The binder covered a surface made largely of loops and strands on a bacterial aspartyl/asparaginyl/proline hydroxylase domain-containing protein. A minibinder of 69 residues, it met this surface with an N-terminal loop and its first two helices.

Target sequence: MESVQHQRENPLAGFLSQDLNDPGIKHFRPNEAFRKLPMSFDIDKLREAHDEILKIVSYDGLGVNAICLNQIPGNQNSYTGGNLRGIYWTRPDSSYEECQRENYIDETQYSQFIPALGHTYFKTVFDELSKVIRPGRMRLLKTLPRTTLSWHRDPEPRIHIPIVTNPGAIMIINHHCTHMPADGSVYFTDTRGYHTAVNGGEEARVHLVIAVPLQAQ

Starting binder sequence: DGYPDFSFYTEEQVKEEIEKIREYMKNNELDENQKIDIKDIAKMLIARAEDKNMDPSLVEQLEAIKAQL

A model of the two together, with the target as the first chain:
Amino acid sequence: MESVQHQRENPLAGFLSQDLNDPGIKHFRPNEAFRKLPMSFDIDKLREAHDEILKIVSYDGLGVNAICLNQIPGNQNSYTGGNLRGIYWTRPDSSYEECQRENYIDETQYSQFIPALGHTYFKTVFDELSKVIRPGRMRLLKTLPRTTLSWHRDPEPRIHIPIVTNPGAIMIINHHCTHMPADGSVYFTDTRGYHTAVNGGEEARVHLVIAVPLQAQ
Amino acid sequence: DGYPDFSFYTEEQVKEEIEKIREYMKNNELDENQKIDIKDIAKMLIARAEDKNMDPSLVEQLEAIKAQL
Repeated sequence: MESVQHQRENPLAGFLSQDLNDPGIKHFRPNEAFRKLPMSFDIDKLREAHDEILKIVSYDGLGVNAICLNQIPGNQNSYTGGNLRGIYWTRPDSSYEECQRENYIDETQYSQFIPALGHTYFKTVFDELSKVIRPGRMRLLKTLPRTTLSWHRDPEPRIHIPIVTNPGAIMIINHHCTHMPADGSVYFTDTRGYHTAVNGGEEARVHLVIAVPLQAQ
Repeated sequence: DGYPDFSFYTEEQVKEEIEKIREYMKNNELDENQKIDIKDIAKMLIARAEDKNMDPSLVEQLEAIKAQL
């Protein structure tokens, strides 16, 4: 897998500088929902690293099926940062009301890649991304076949790196729908807009997902 | 982060989710963040169960779960 070597710019710099003084999530600009970034990783190494992680920790099945690969400094190889934790949750009834969460995760505190995982290719991914952003939680998120997430919005955008997917796995942000292939490509997704992810296929979908807390950039 | 879309859950799926939560709580020592997440999941399942007029015992069980946390 090759990368473009003659351009060494922060792939988010223009977008981030444009949004630095944005007063909040309510000012999301809908035409910037998805962007394929000019960077890539080795898909075979990503899948190998995923298999290595699963020898150590399992998806726990309480909701998101998430494994967090970084931690707050001082934690002892804690994978629990993968819990369902936004500022809001959306009622699964006809009201679609947002309900405030009482305690949300401060993404800016997750600055340390988990040392026990330091031998995996995901450490390389973390280090390369850290050259251009200050990452929040870096998580493996698994979506089971024939499932969907609630409509919701997050306080920050996310980077998605698909690892295992299928043609029925679709992400929808502000009425823009896309399939992101697992070929080593890296996608910026502005999840500050209302969004969901649908896995309409017959196989699980696994993405490496990295929070991009704008206040830390 | 989105939760699973519980708006499509049947009564049986709500029952299954309650049992998953109970088993998880029985077999694990929860940190404060996990307690909050389980409370939020329970609130969502209650909203779903009430919207569909499911067996009232399901709401009672979910309220009991929240009360433990």

All structures were predicted by computation, and all outcomes were judged from the modelled interface rather than measured. Each step placed mutations in the parent, meaning the best binder up to that point.

Step 1 changed Tyr3 to Lys, Ala47 to Tyr and Asp51 to Asn, and predicted binding was reduced. Loop residue Tyr3 had hydrogen-bonded to the backbone of target Leu84. Lysine lost that bond and put a positive charge near target Arg101, a possible source of repulsion. On the second helix, neither Tyr47 nor Asn51 made a lasting contact.

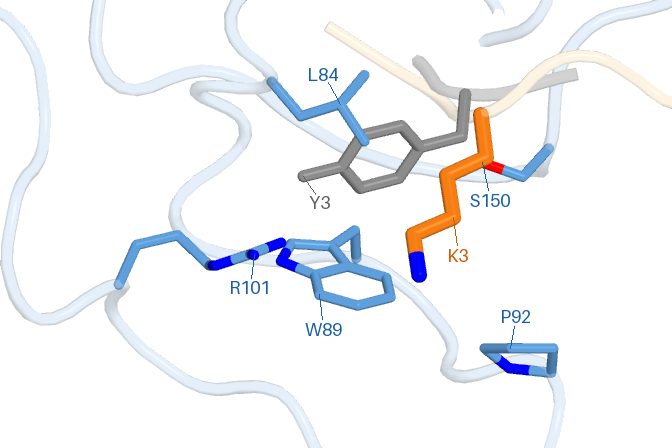
Tyr3 to Lys near target Leu84, Trp89 and Arg101, with the old side chain gray, the new one orange and target residues blue. Throughout, dashed lines are the polar contacts of just the one model drawn; the text counts only contacts that most of the models share.

Step 2, Asp1 to Gln, Tyr24 to Ser and Gln34 to Tyr, gave a poorer predicted binder. Asp1 had formed salt bridges with target Arg137, Arg139 and Arg158, which neutral glutamine could not replace. That loss may have outweighed the new packing of Tyr34 against target Leu62 and Thr80.

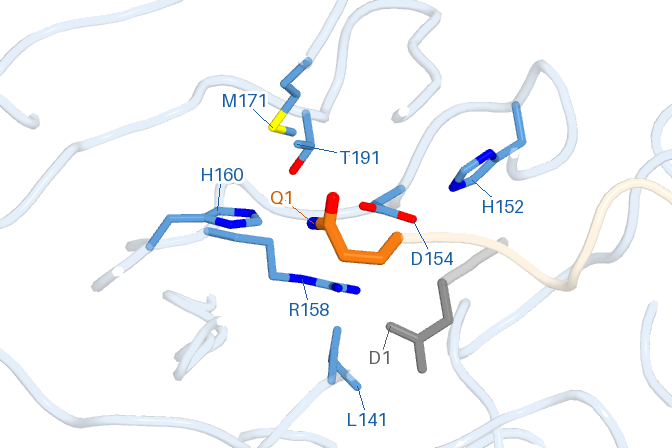
Asp1 to Gln, with target Leu141, His152, Asp154 and Arg158.

In step 3, Tyr3 to Trp, Lys43 to Met and Asp51 to Tyr reduced predicted binding. Met43 and Tyr51 kept their respective target partners, Trp89 and Asp93. The bulkier Trp3 lost contact with target Leu84 and the backbone pairing with target Ser150, suggesting a less well seated loop.

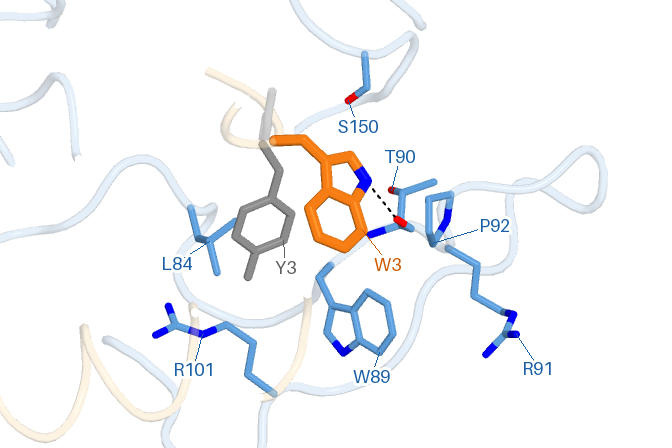
Tyr3 to Trp, with target Leu84, Trp89 and Ser150.

Step 4 combined Tyr3 to Phe, Pro4 to Gln, Asp5 to Tyr and Ile21 to Ala, and predicted binding was greatly reduced. In the parent, residues 3 to 5 had paired with the target backbone at Thr148 and Ser150. The variant could not be placed reliably, so its contacts offered no explanation.

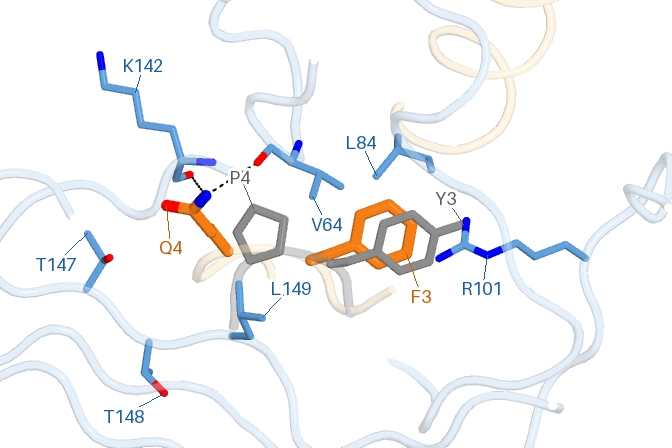
Tyr3 to Phe and Pro4 to Gln, with target Val64, Leu84 and Thr148.

With Met44 to Phe alone in step 5, predicted binding was essentially unchanged, and the parent was retained. Either side chain reached from the second helix to target Trp89 and Pro92, so this nonpolar patch appeared to accept both a flexible chain and a ring.

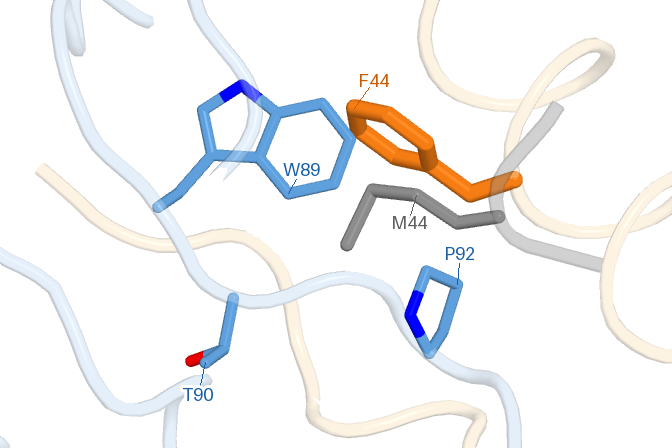
Met44 to Phe, with target Trp89, Thr90 and Pro92.

Step 6 introduced Tyr3 to Lys, Phe6 to Leu, Asp37 to Glu and Asp51 to Glu, yielding a far poorer predicted binder. Phe6 had rested on target Pro92, and Asp37 had hydrogen-bonded to target Asn83. No dependable model of the new complex emerged, leaving the cause unresolved.

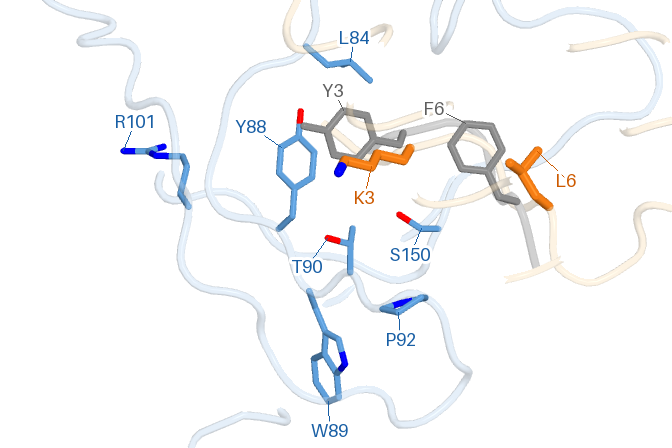
Tyr3 to Lys and Phe6 to Leu, with target Leu84, Pro92 and Arg101.

Tyr3 to Trp, Ser7 to His, Tyr24 to His and Ala47 to Pro, in step 7, reduced predicted binding. This time Trp3 stayed against target Leu84 and paired with target Ser150, but lacked tyrosine's hydrogen bond to the former. Loop packing on target Pro92 faded, and proline may also have strained the second helix.

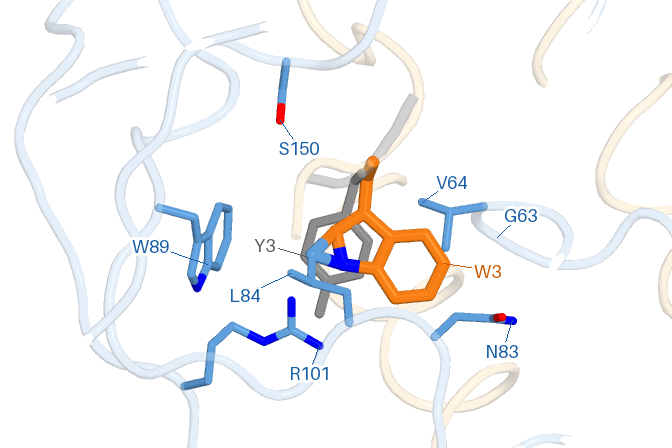
Tyr3 to Trp, with target Leu84, Arg101 and Ser150.

Step 8 changed Gly2 to Arg, Phe6 to Met, Asn33 to Tyr and Asp37 to Arg, producing a poorer predicted binder. Arg2 added packing but lay close to the like-charged target Arg85, while Met6 left target Pro92. Hydrogen bonds from positions 33 and 37 to target Arg85 and Asn83 disappeared, and a salt bridge from Arg37 to target Asp60 apparently did not compensate.

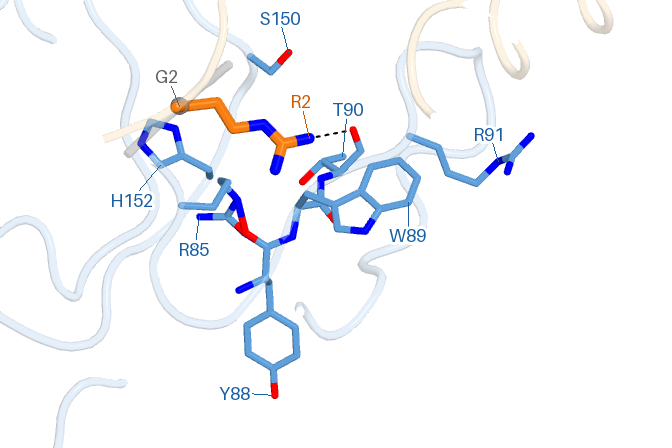
Gly2 to Arg, with target Arg85, Trp89, Thr90 and His152.

Phe8 to Tyr, in step 9, left predicted binding about the same and was not carried forward. This loop position had made no persistent contact, and tyrosine only grazed target Thr148.

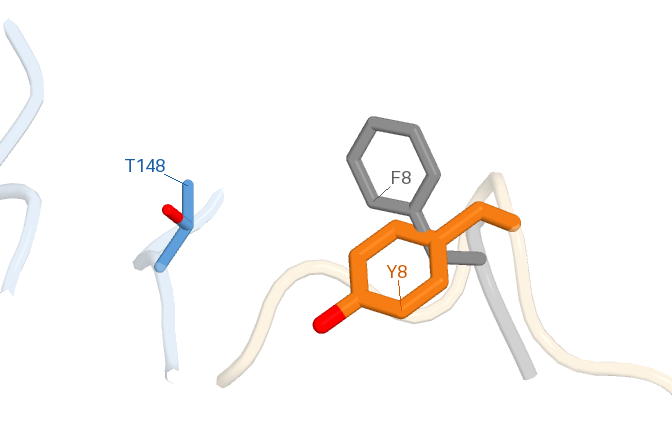
Phe8 to Tyr, with target Thr148.

Step 10 changed Ala47 to Ile, and predicted binding was improved. From the second helix, alanine had scarcely reached the target, whereas isoleucine packed against its Trp89, Arg91, Pro92 and Asp93. The larger nonpolar side chain probably filled space that a methyl group left open. This variant became the parent.

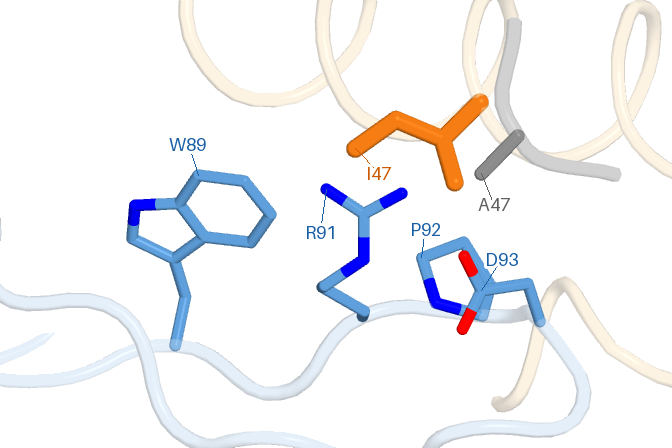
Ala47 to Ile, with target Trp89, Arg91, Pro92 and Asp93.

In step 11, Asp1 to Glu, Gly2 to Tyr, Asn33 to Phe and Asp51 to Arg greatly reduced predicted binding. Glu1 preserved the salt bridges, but Phe33 lost the hydrogen bond that asparagine made to target Thr80 in the parent. Tyr2 lay against target Leu141 and Leu149, and the binder shifted, perhaps to accommodate the added rings.

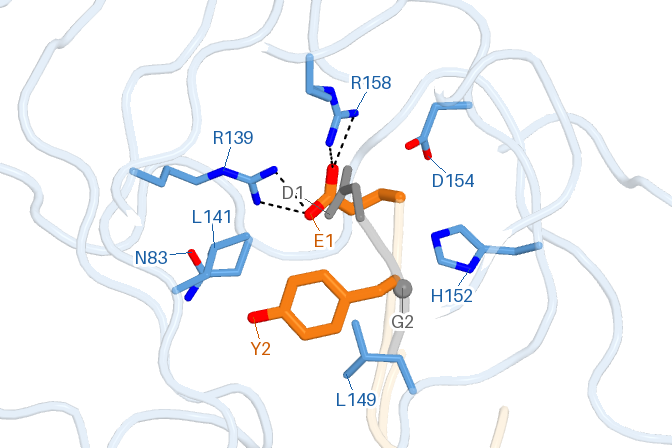
Asp1 to Glu and Gly2 to Tyr, with target Arg139, Leu141, Leu149 and Arg158.

Step 12, Glu12 to Gln, Arg22 to Gln and Asn33 to Asp, gave a better predicted binder, and all three mutations were kept. Asp33, on the second helix, retained the hydrogen bond to target Thr80, added one to the backbone of target Gly82 and formed a salt bridge with target Arg85. It was the likeliest contributor, since positions 12 and 22 made no stable target contact, but it was not tested alone.

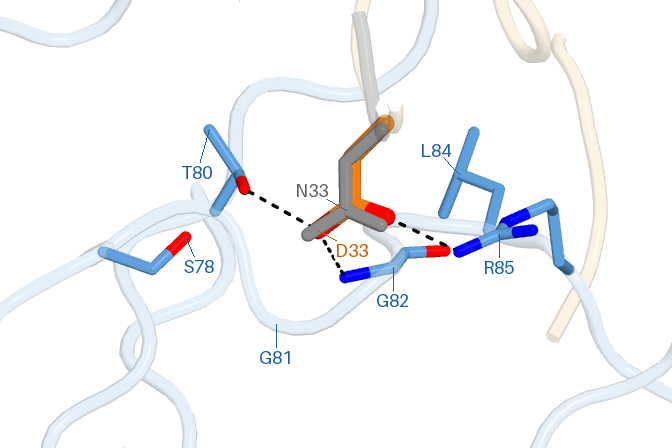
Asn33 to Asp, with target Thr80, Gly82 and Arg85.

Step 13 combined Asp1 to Glu, Phe6 to Tyr, Lys26 to Ala and Asp31 to Ser, and predicted binding was improved. The longer Glu1 packed on target Val64 and Leu141 and bridged to target Arg139 and Arg158, though no longer to Arg137. Tyr6 stayed on target Pro92, Ser31 touched target Thr80 without the earlier hydrogen bond, and Ala26 lay outside the interface. These mixed changes singled out no cause. All four mutations entered the parent.

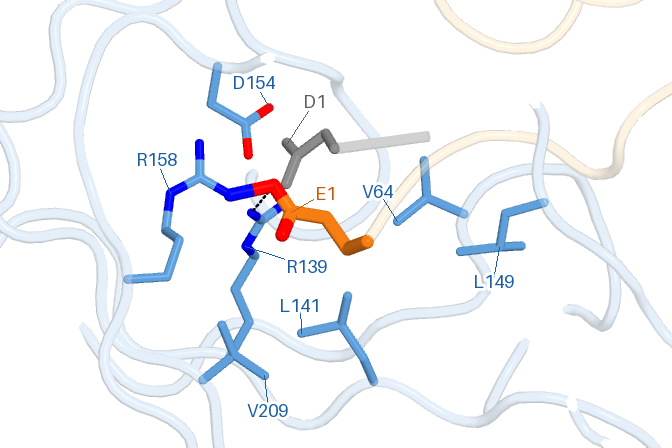
Asp1 to Glu, with the old binder laid onto the new pose, near target Val64, Arg139, Leu141 and Arg158.

Glu1 to Asn, Gly2 to Ser and Ile47 to Leu, in step 14, made a poorer predicted binder. Ser2 gained a hydrogen bond to target Ser150, but Leu47 lost contact with target Asp93 and Asn1 gave up the salt bridges. As in step 2, removing the acid beside the target's arginines was a plausible cause.

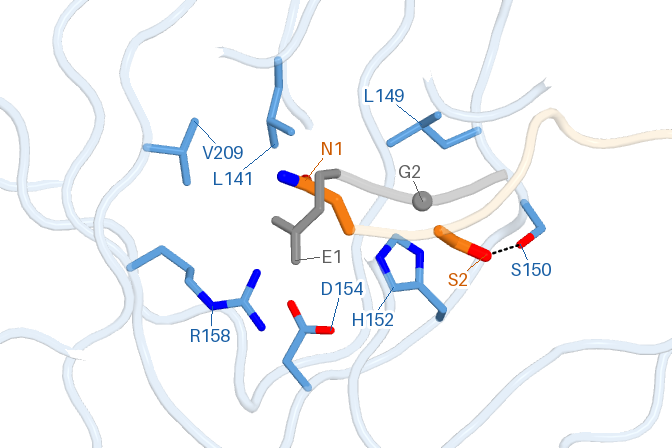
Glu1 to Asn and Gly2 to Ser, with target Ser150, His152, Asp154 and Arg158.

Step 15 introduced Gly2 to Ser, Ser7 to Phe, Asp37 to Thr and Arg48 to Leu, and predicted binding was reduced. Ser2 again bonded to target Ser150, Phe7 added contact with target Asp93, and Leu48 remained on target Pro92. Position 37 moved from target Asn83 to Leu62. The contacts did not clearly account for the result.

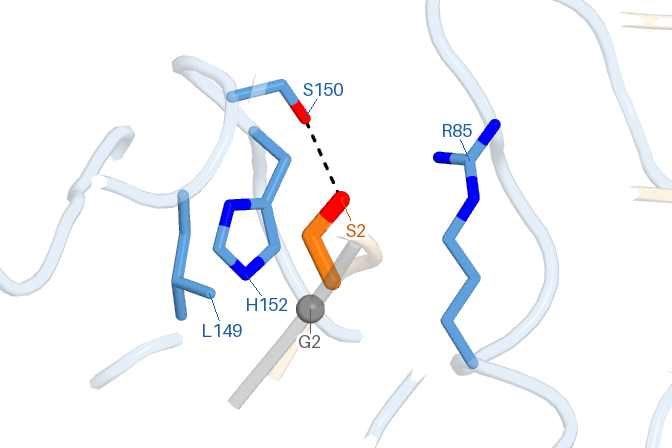
Gly2 to Ser, with target Arg85, Ser150 and His152.

In step 16, Asp5 to Pro alone reduced predicted binding. Asp5 had hydrogen-bonded to target Tyr96 and paired with the backbone of target Thr148. Proline merely packed against the latter, and the binder changed position. Lacking both a carboxylate and a backbone NH, proline probably could not hold the loop along this strand.

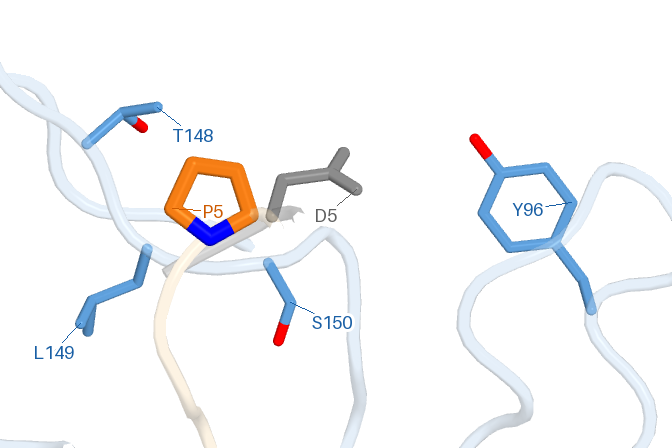
Asp5 to Pro, with target Tyr96, Thr148 and Ser150.

Step 17 changed Pro4 to Leu, Asp5 to Pro, Ile21 to Tyr and Ile38 to Thr, giving a far poorer predicted binder. Pro5 again lost the bonds to target Tyr96 and Thr148. Tyr21 reached target Leu62, but the smaller, polar Thr38 no longer did, and position 4 left target Thr147. These losses may have compounded the effect of Pro5.

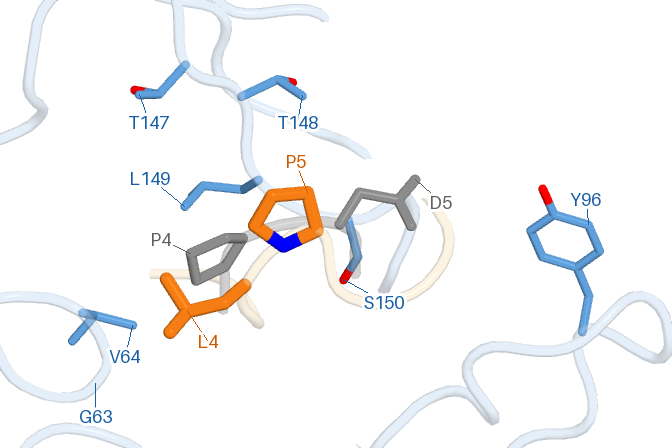
Asp5 to Pro and Pro4 to Leu, with target Gly63, Tyr96, Thr147 and Thr148.

The best design overall came from step 13 and was a far better predicted binder than the starting design. It carried Asp1 to Glu, Phe6 to Tyr, Glu12 to Gln, Arg22 to Gln, Lys26 to Ala, Asp31 to Ser, Asn33 to Asp and Ala47 to Ile.

Final binder sequence: EGYPDYSFYTEQQVKEEIEKIQEYMANNELSEDQKIDIKDIAKMLIIRAEDKNMDPSLVEQLEAIKAQL

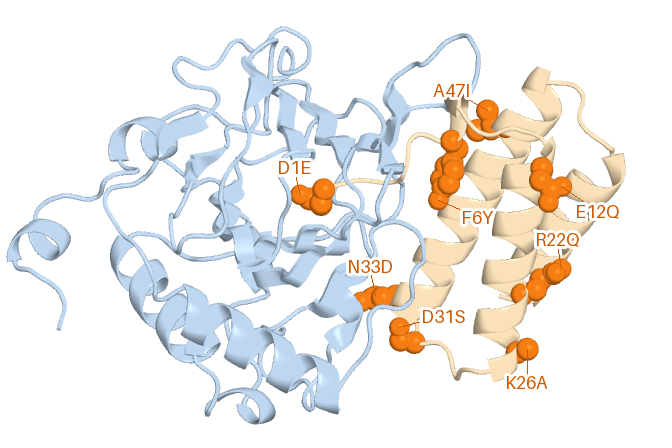
The final complex, with the target pale blue, the binder pale orange and side chains that differ from the start shown as orange spheres.

The predictions favored an N-terminal loop with an acid at position 1 facing target Arg139 and Arg158, and with Tyr3 and Asp5 pairing with the backbone of target Ser150 and Thr148. On the second helix, they favored nonpolar side chains over target Trp89 and Pro92: methionine or phenylalanine at 44, and isoleucine at 47, the only gain traced to a single mutation. Aspartate appeared to suit position 33, near target Thr80, although its salt bridge was absent from the final model. Binder Tyr24, Ile38 and Ile41 also covered target Leu62, and Asp40 paired with target Arg101, but none was tested in isolation.

The predictions disfavored proline at position 5. With less certainty, because the mutations came in groups, they also argued against a neutral residue at 1, replacement of Gly2 or Tyr3, aromatic rings at 33, and positive charges beside target Arg85 or Arg101.